A phenylalanine in a loop, flanked by helices rich in charged side chains, was the most distinctive residue of this site on a bacterial ferritin-like domain-containing protein. The binder was a three-helix minibinder of 63 residues. All structures and binding effects described here were computed, and none was measured.

Target: MNINSFDRLYLHTLKDIYNAEKQLVKALPEMQKAASSEKLKKAFEDHLNETKHQVERIEEIFESLAFSPGGVTCEAMKGLIKEGKEIIEASEIPSDVKDAGLIAAAQKVEHYEIASYGTAIHFARLLGNERAVELLEETLEEEKNADALLNEVATSQVNEKAASRQSGEVGQQGGGGRPSASR

Starting binder: QPPPPTFLETARLRVKFAREIAGLESIRDALRRLNAGPDDGDMSEAARAAEAEIDRLVEEALQ

The two are predicted to dock like this:
């Protein structure tokens, strides 16, 4: 799409976010599988469901504009997901160190999305696209809550356990059989 | 001269022409069919052609 007007900048911004969300839908199951903390697995699982609904909200916006949501690749999200894959694929990493790395990668994604949705909402307001503002604000609140939850998981136990390891110790890969099964 | 159309006025015309192209199908289902390329941001040639046709019809209607 040629970005030659403010209307086209808005459409491009939404298409970019749409592609980013579609990429994240594919990445979240892999992050969930790689996580060991039950709280972290739950966070990724719940956010996958939220992200699927966020994709649908963007599709509703494009339906109302008679535009396809496709045609743009979000290079920023590709880079963020690639960094997350490096953590997922790390061998001989203690499971709590891997969890800390997964949280860090996930929070970079959340902050990228918070910035992107904030921009899209501002553009939508300037254009008077009030239904889009409503839908995008629902998603922005969800992204902020996801970030806050990841902070809570990180600061409660995960990063403290990872930091307390002596150099050279190898933790359990995959996280199966962790103490205390919680829901 | 009349003022240029707003974003929303143009969107309304786009919806009108999209419905005419799609016939009885919903716009969402029609756009999904037209956007049948790879799911990672690529658009099919048919989807690109449909958007260009809608753009052209809107431009004609606004002259």
């Amino acid at each position: 799409m040629n970005i030659n007007s403010f209307d086209r900048l808005y459409l491009h911004t939404l298409k970019d976010i749409y592609n980013a969300e579609k990429q994240l839908v594919k990445a979240l199951p892999e992050m969930q599988k790689a996580a060991s903390s039950e709280k972290l697995k739950k966070a990724f699982e719940d956010h996958l469901n939220e992200t699927k609904h966020q994709v649908e909200r963007i599709e509703e916006i494009f339906e109302s504009l008679a535009f396809s949501p496709g045609g743009v690749t979000c290079e920023a999200m590709k880079g963020l997901i690639k960094e997350g894959k490096e953590i997922i694929e790390a061998s001989e990493i203690p499971s709590d160190v891997k969890d800390a790395g997964l949280i860090a990668a996930a929070q970079k994604v959340e902050h990228y999305e918070i910035a992107s949705y904030g921009t899209a909402i501002h553009f939508a307001r300037l254009l008077g696209n009030e239904r889009a503002v409503e839908l995008l604000e629902e998603t922005l609140e969800e992204e902020k809550n996801a970030d806050a939850l990841l902070n809570e998981v990180a600061t409660s136990q995960v990063n403290e356990k990872a930091a307390s390891r002596q150099s050279g110790e190898v933790g359990q890969q995959g996280g199966g059989g962790r103490p205390s099964a919680s829901r | 001269q009349p003022p240029p159309p707003t974003f929303l006025e143009t969107a309304r015309l786009r919806v009108k022409f999209a419905r005419e192209i799609a016939g009885l199908e919903s716009i969402r289902d029609a756009l999904r069919r037209l956007n049948a390329g790879p799911d990672d941001g690529d658009m099919s040639e048919a989807a690109r052609a449909a958007e260009a046709e809608i753009d052209r019809l809107v431009e004609e209607a606004l002259q």

Each mutant added a pair of substitutions to the working design, the best binder up to that point, so each outcome belonged to the pair.

## Mutant 1: G41S+E51V

The binder's loop residue Gly41 made backbone hydrogen bonds with target Gly71 and Val72. Glu51, in its third helix, formed a salt bridge with target Lys15, lay against Phe67 and hydrogen-bonded to the Ser68 backbone.

Introducing G41S+E51V brought a steep decline in predicted binding. No reliable pose emerged, perhaps because valine could not replace glutamate's polar bonds or because the loop needed glycine's flexibility.

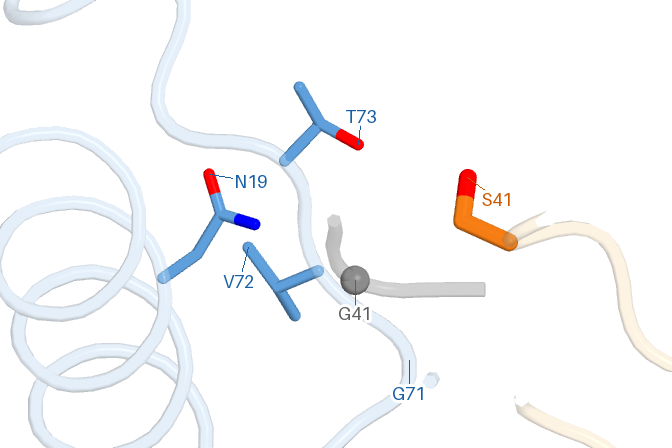
G41S is overlaid on the earlier pose, with the old residue gray, the new one orange, and target Asn19, Gly71, Val72 and Thr73 blue. Dashes in these pictures mark polar contacts in a single prediction; the discussion ignores those that don't recur across predictions.

## Mutant 2: D40S+D55R

Binder Asp40 paired with target Lys26 and bonded through its backbone to Asn19, while Asp55, in the binder's third helix, only grazed target Arg8 and Phe67.

With D40S+D55R, predicted binding suffered badly. The binder could not be placed with confidence, possibly because it had lost negative charge near basic target residues.

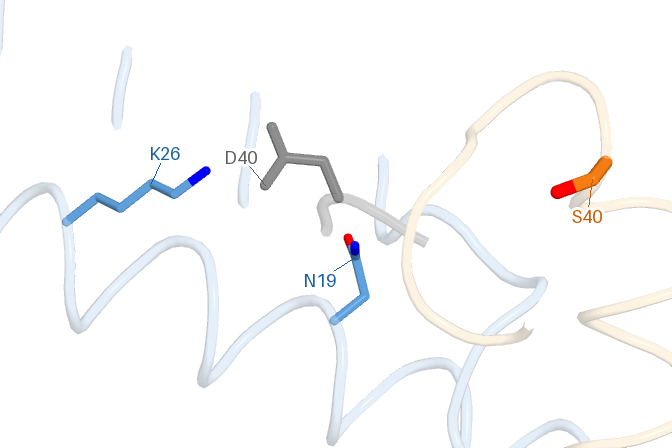
D40S is overlaid on the earlier pose beside target Asn19 and Lys26.

## Mutant 3: L31F+D42E

Leu31, in the binder's second helix, rested on target Phe67, and binder Asp42 brushed target Gly71.

L31F+D42E rendered the binder more potent in the prediction and was carried forward. Phe31 covered both Phe67 and Ser68 of the target, while Glu42 remained peripheral. Binder Arg28 gained contact with target Glu59, though Asp40 lost its bond to target Asn19. The broader aromatic face may have suited the target loop.

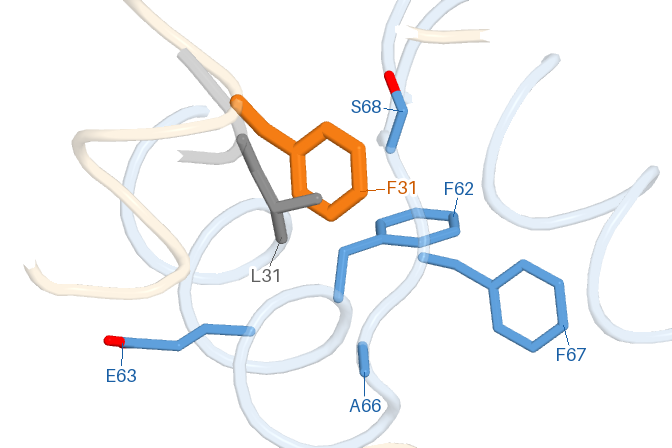
L31F is shown with target Phe62, Glu63, Ala66, Phe67 and Ser68.

## Mutant 4: R14W+R32Y

Arg14, in the binder's first helix, hydrogen-bonded to the backbone of target Leu65 and Ala66 and leaned on Phe67. Binder Arg32 formed a salt bridge with target Glu59.

The model suggested that R14W+R32Y severely hindered recognition of the target. It found no dependable pose, and the aromatic rings probably could not reproduce arginine's charged, hydrogen-bonding tip.

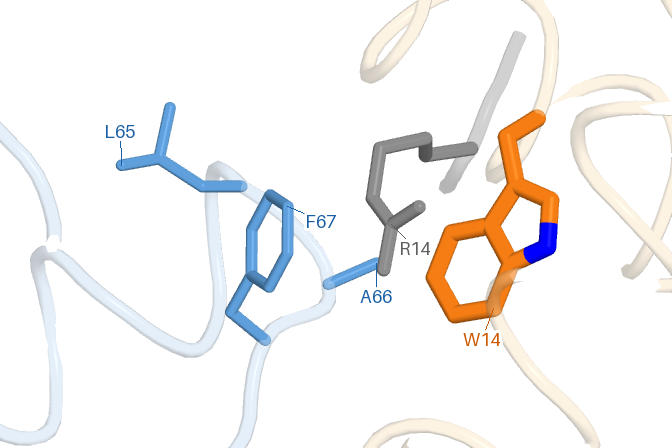
R14W is overlaid on the earlier pose beside target Leu65, Ala66 and Phe67.

## Mutant 5: T10I+D39F

Neither Thr10, in the binder's first helix, nor Asp39, in its loop, had a lasting target contact at this stage.

In predicted binding, T10I+D39F was superior to the working design and replaced it. Phe39 reached target Tyr18, Glu59 and Pro69, although some second-helix contacts lapsed. The ring may have added useful packing, but Ile10, which made no stable contact, could also have helped by favoring the helix.

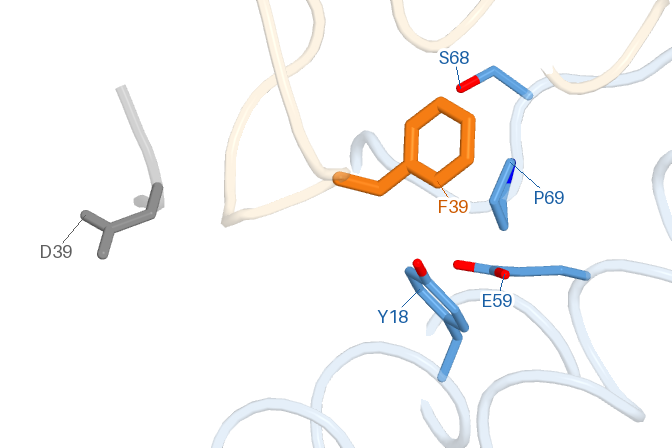
D39F is shown on the new pose with target Tyr18, Glu59, Ser68 and Pro69.

## Mutant 6: M43A+E51D

The binder's loop residue Met43 lay across target Ser68, Gly70 and Gly71, and binder Glu51 still paired with target Lys15.

Introducing M43A+E51D gave a decline in modelled binding. Ala43 touched only target Gly70, and Asp51 bonded to target Ser68 but lost the salt bridge. Both side chains were probably too short to do the same work.

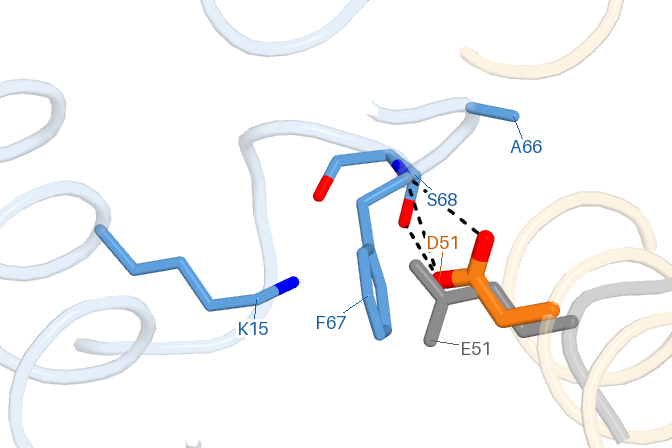
E51D is shown with target Lys15, Ala66, Phe67 and Ser68.

## Mutant 7: F31W+R32K

Binder Phe31 sat on target Phe67 and Ser68, and its neighbor Arg32 paired with target Glu59.

With F31W+R32K, computed binding suffered. Lys32 kept the salt bridge, and Trp31 added contact with target Ala66 and a hydrogen bond to the Phe67 backbone. However, binder Phe39 left target Tyr18 and Pro69. These mixed changes did not clearly explain the decline.

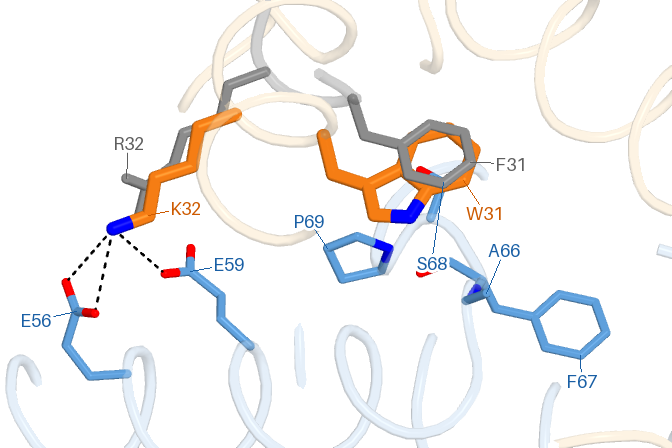
F31W+R32K is shown with target Glu56, Glu59 and Ala66 through Pro69.

## Mutant 8: E42I+E51H

Binder Glu42 skimmed target Gly71, while binder Glu51 engaged target Lys15, Phe67 and Ser68.

E42I+E51H rendered the binder far less potent in the model. Ile42 made no lasting contact, and His51 retained only target Phe67. The binder shifted, separating its Arg28 from target Glu59 and Glu63, which suggested that Glu51 had helped hold the whole pose.

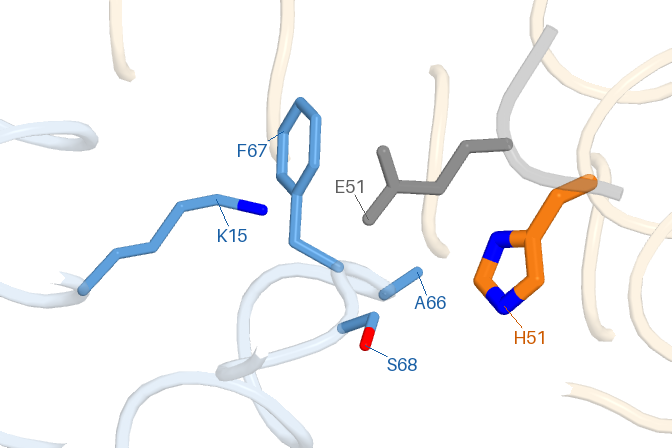
E51H is shown with target Lys15, Ala66, Phe67 and Ser68.

## Mutant 9: F7A+A11K

In the binder's first helix, Phe7 nestled among target Asp7, Tyr10, Leu65, Leu127 and Asn129, and Ala11 lightly met target Ser64 and Leu65.

The model suggested that F7A+A11K greatly hindered recognition. No convincing complex formed. Removing the ring likely uncovered a largely hydrophobic patch, and lysine may have crowded the space beside it.

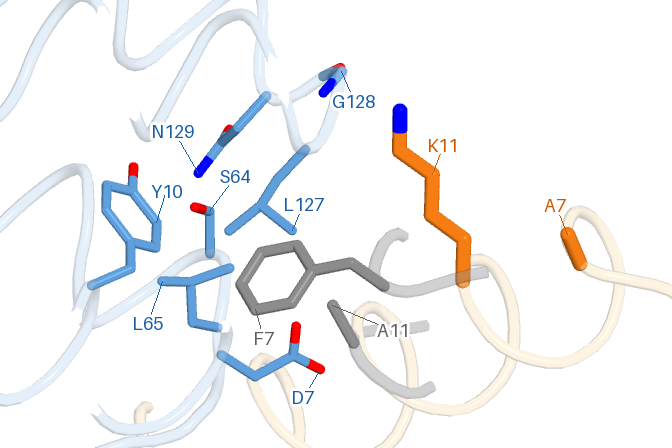
F7A+A11K is overlaid on the earlier pose near target Asp7, Tyr10, Ser64, Leu65 and Leu127.

## Mutant 10: F39H+G41H

In the binder's loop, Phe39 touched target Tyr18, Glu59 and Pro69, and Gly41 shared a backbone hydrogen bond with target Gly71.

In expected binding, F39H+G41H was inferior to the working design. His41 preserved the backbone bond, but His39 found no regular partner. Lost packing or strain from replacing glycine could have been responsible.

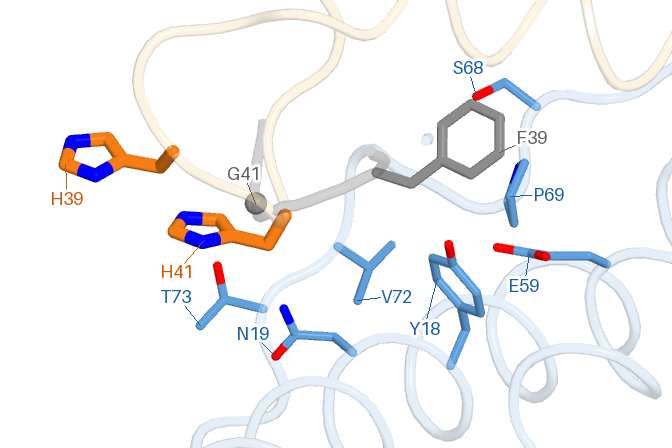
F39H+G41H is shown with target Tyr18, Asn19, Glu59, Pro69 and Val72.

## Mutant 11: A11Y+F39I

Binder Ala11 lay just within reach of target Ser64 and Leu65, and binder Phe39 again rested on target Tyr18, Glu59 and Pro69.

Introducing A11Y+F39I produced a sharp drop in predicted binding. With no trustworthy pose the cause was uncertain, but tyrosine may have been too bulky to fit between binder and target helices.

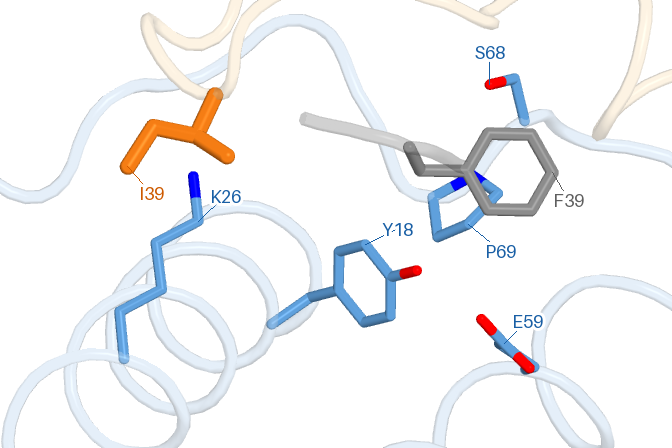
F39I is overlaid on the earlier pose near target Tyr18, Lys26, Glu59 and Pro69.

## Mutant 12: R14F+F39E

Binder Arg14 held the backbone of target Leu65 and Ala66, while binder Phe39 had target Glu59 among its contacts.

With R14F+F39E, modelled binding suffered heavily, and the binder's placement became uncertain. Phenylalanine could not donate arginine's side-chain hydrogen bonds, a plausible cause, and Glu39 may also have been repelled by target Glu59.

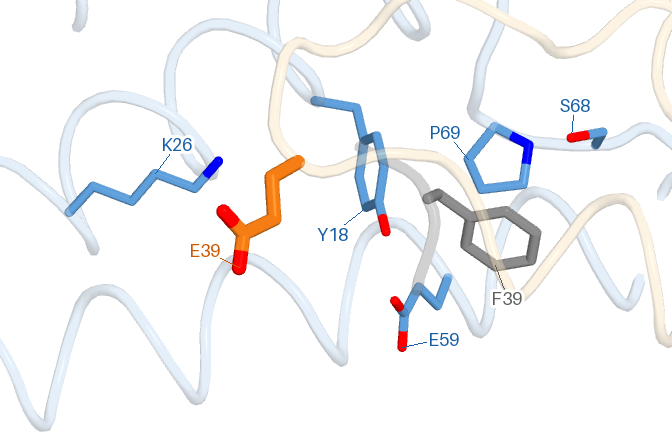
F39E is overlaid on the earlier pose near target Tyr18, Lys26, Glu59 and Pro69.

## Mutant 13: D40Y+E51W

Binder Asp40 now formed a salt bridge with target Lys22, as binder Glu51 did with target Lys15.

D40Y+E51W was predicted to render the binder much less potent. No credible pose remained, probably because bulky, neutral rings left both lysines without acidic partners.

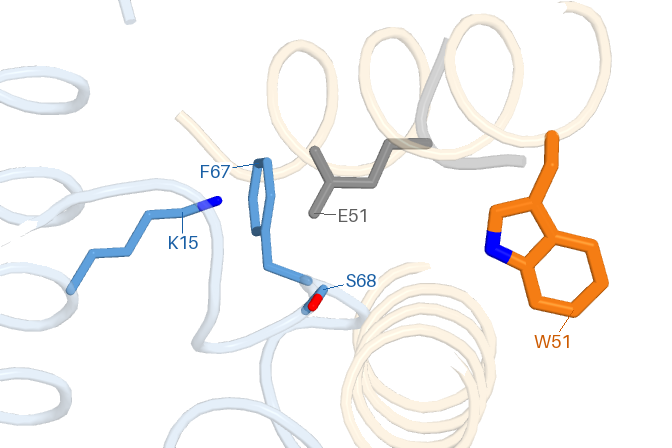
E51W is overlaid on the earlier pose beside target Lys15, Phe67 and Ser68.

## Mutant 14: L8M+A30F

Leu8, in the binder's first helix, touched target Gly128, whereas Ala30, in its second, had no persistent target contact.

The model suggested that L8M+A30F enhanced recognition, and both were kept. Met8 extended to target Asn129, which binder Phe7 released, and Phe30 stayed off the interface. Flexible methionine may have fitted this target loop better, or Phe30 may have steadied the binder's fold.

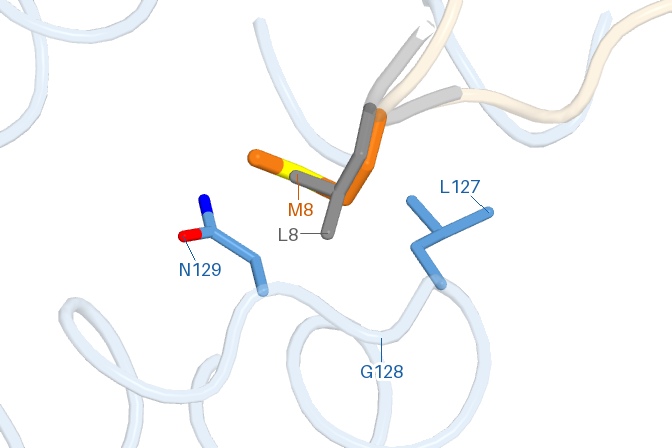
L8M is shown with target Leu127, Gly128 and Asn129.

## Mutant 15: P38V+F39D

In the binder's loop, Pro38 grazed target Lys22, and Phe39 now lay against target Tyr18, Ser68, Pro69 and Gly70.

In predicted binding, P38V+F39D was superior and became the working design. Neither new residue held a target contact, but binder Asn35 and Met43 regained target Ser68, and binder Asp40 settled against target Lys22. The loop had perhaps become better seated, and Phe39 was dispensable in this setting.

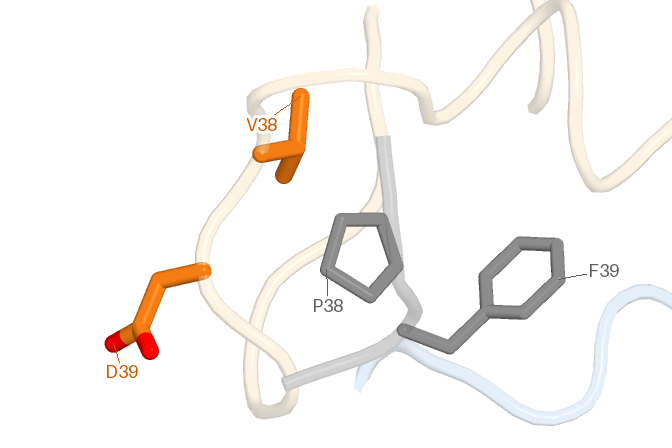
P38V+F39D is shown on the new pose, with no target residue near enough to draw.

## Mutant 16: M8S+R14A

Binder Met8 covered target Gly128 and Asn129, and binder Arg14 still engaged target Leu65, Ala66 and Phe67.

Introducing M8S+R14A led to a large decline in computed binding. Both short side chains scarcely reached the target, and binder Ala11 lost its packing against target Leu65. The first helix had probably lost much of its grip.

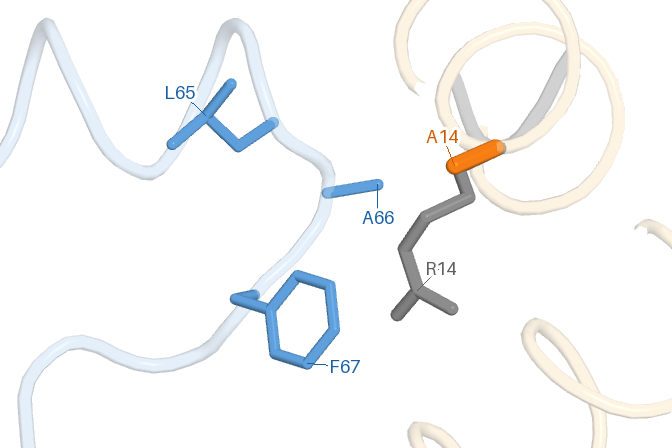
R14A is shown with target Leu65, Ala66 and Phe67.

## What the predictions favored

Mutant 15 was the best design, with far better predicted binding than the start. It carried L8M+T10I+A30F+L31F+P38V+D42E, position 39 having returned to aspartate.

Final binder: QPPPPTFMEIARLRVKFAREIAGLESIRDFFRRLNAGVDDGEMSEAARAAEAEIDRLVEEALQ

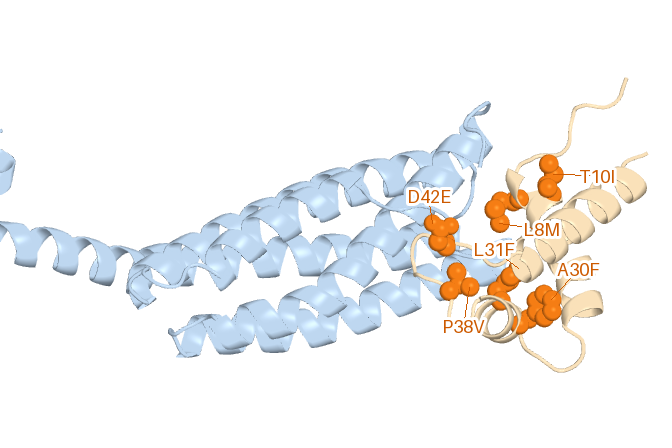
The final complex is shown with the target pale blue, the binder pale orange and side chains that differ from the start as orange spheres.

Although paired substitutions left individual roles as inferences, the predictions favored a binder that combined hydrophobic packing with hydrogen bonds to the target's backbone. On the binder, this meant an aromatic Phe7 against target Tyr10, Leu65 and Leu127, a flexible Met8 alongside, and Phe31 on target Phe67. Binder Arg14 bonded to the backbone of target Leu65 and Ala66, and every mutant lacking it fared far worse.

The predictions also favored complementary charges, with binder Arg28 and Arg32 facing target Glu63 and Glu59, and binder Asp40 facing target Lys22 and Lys26. Every mutant replacing binder Glu51 lost ground, even with aspartate, although in the final model this glutamate kept only its bond to the target's Ser68 backbone.

The changes to avoid, by these predictions, were removing those charged anchors, shortening binder Phe7 or Met43, and enlarging binder Ala11 or Gly41. There was more freedom at binder positions 10, 30, 38 and 39, none of which held a target contact in the final design.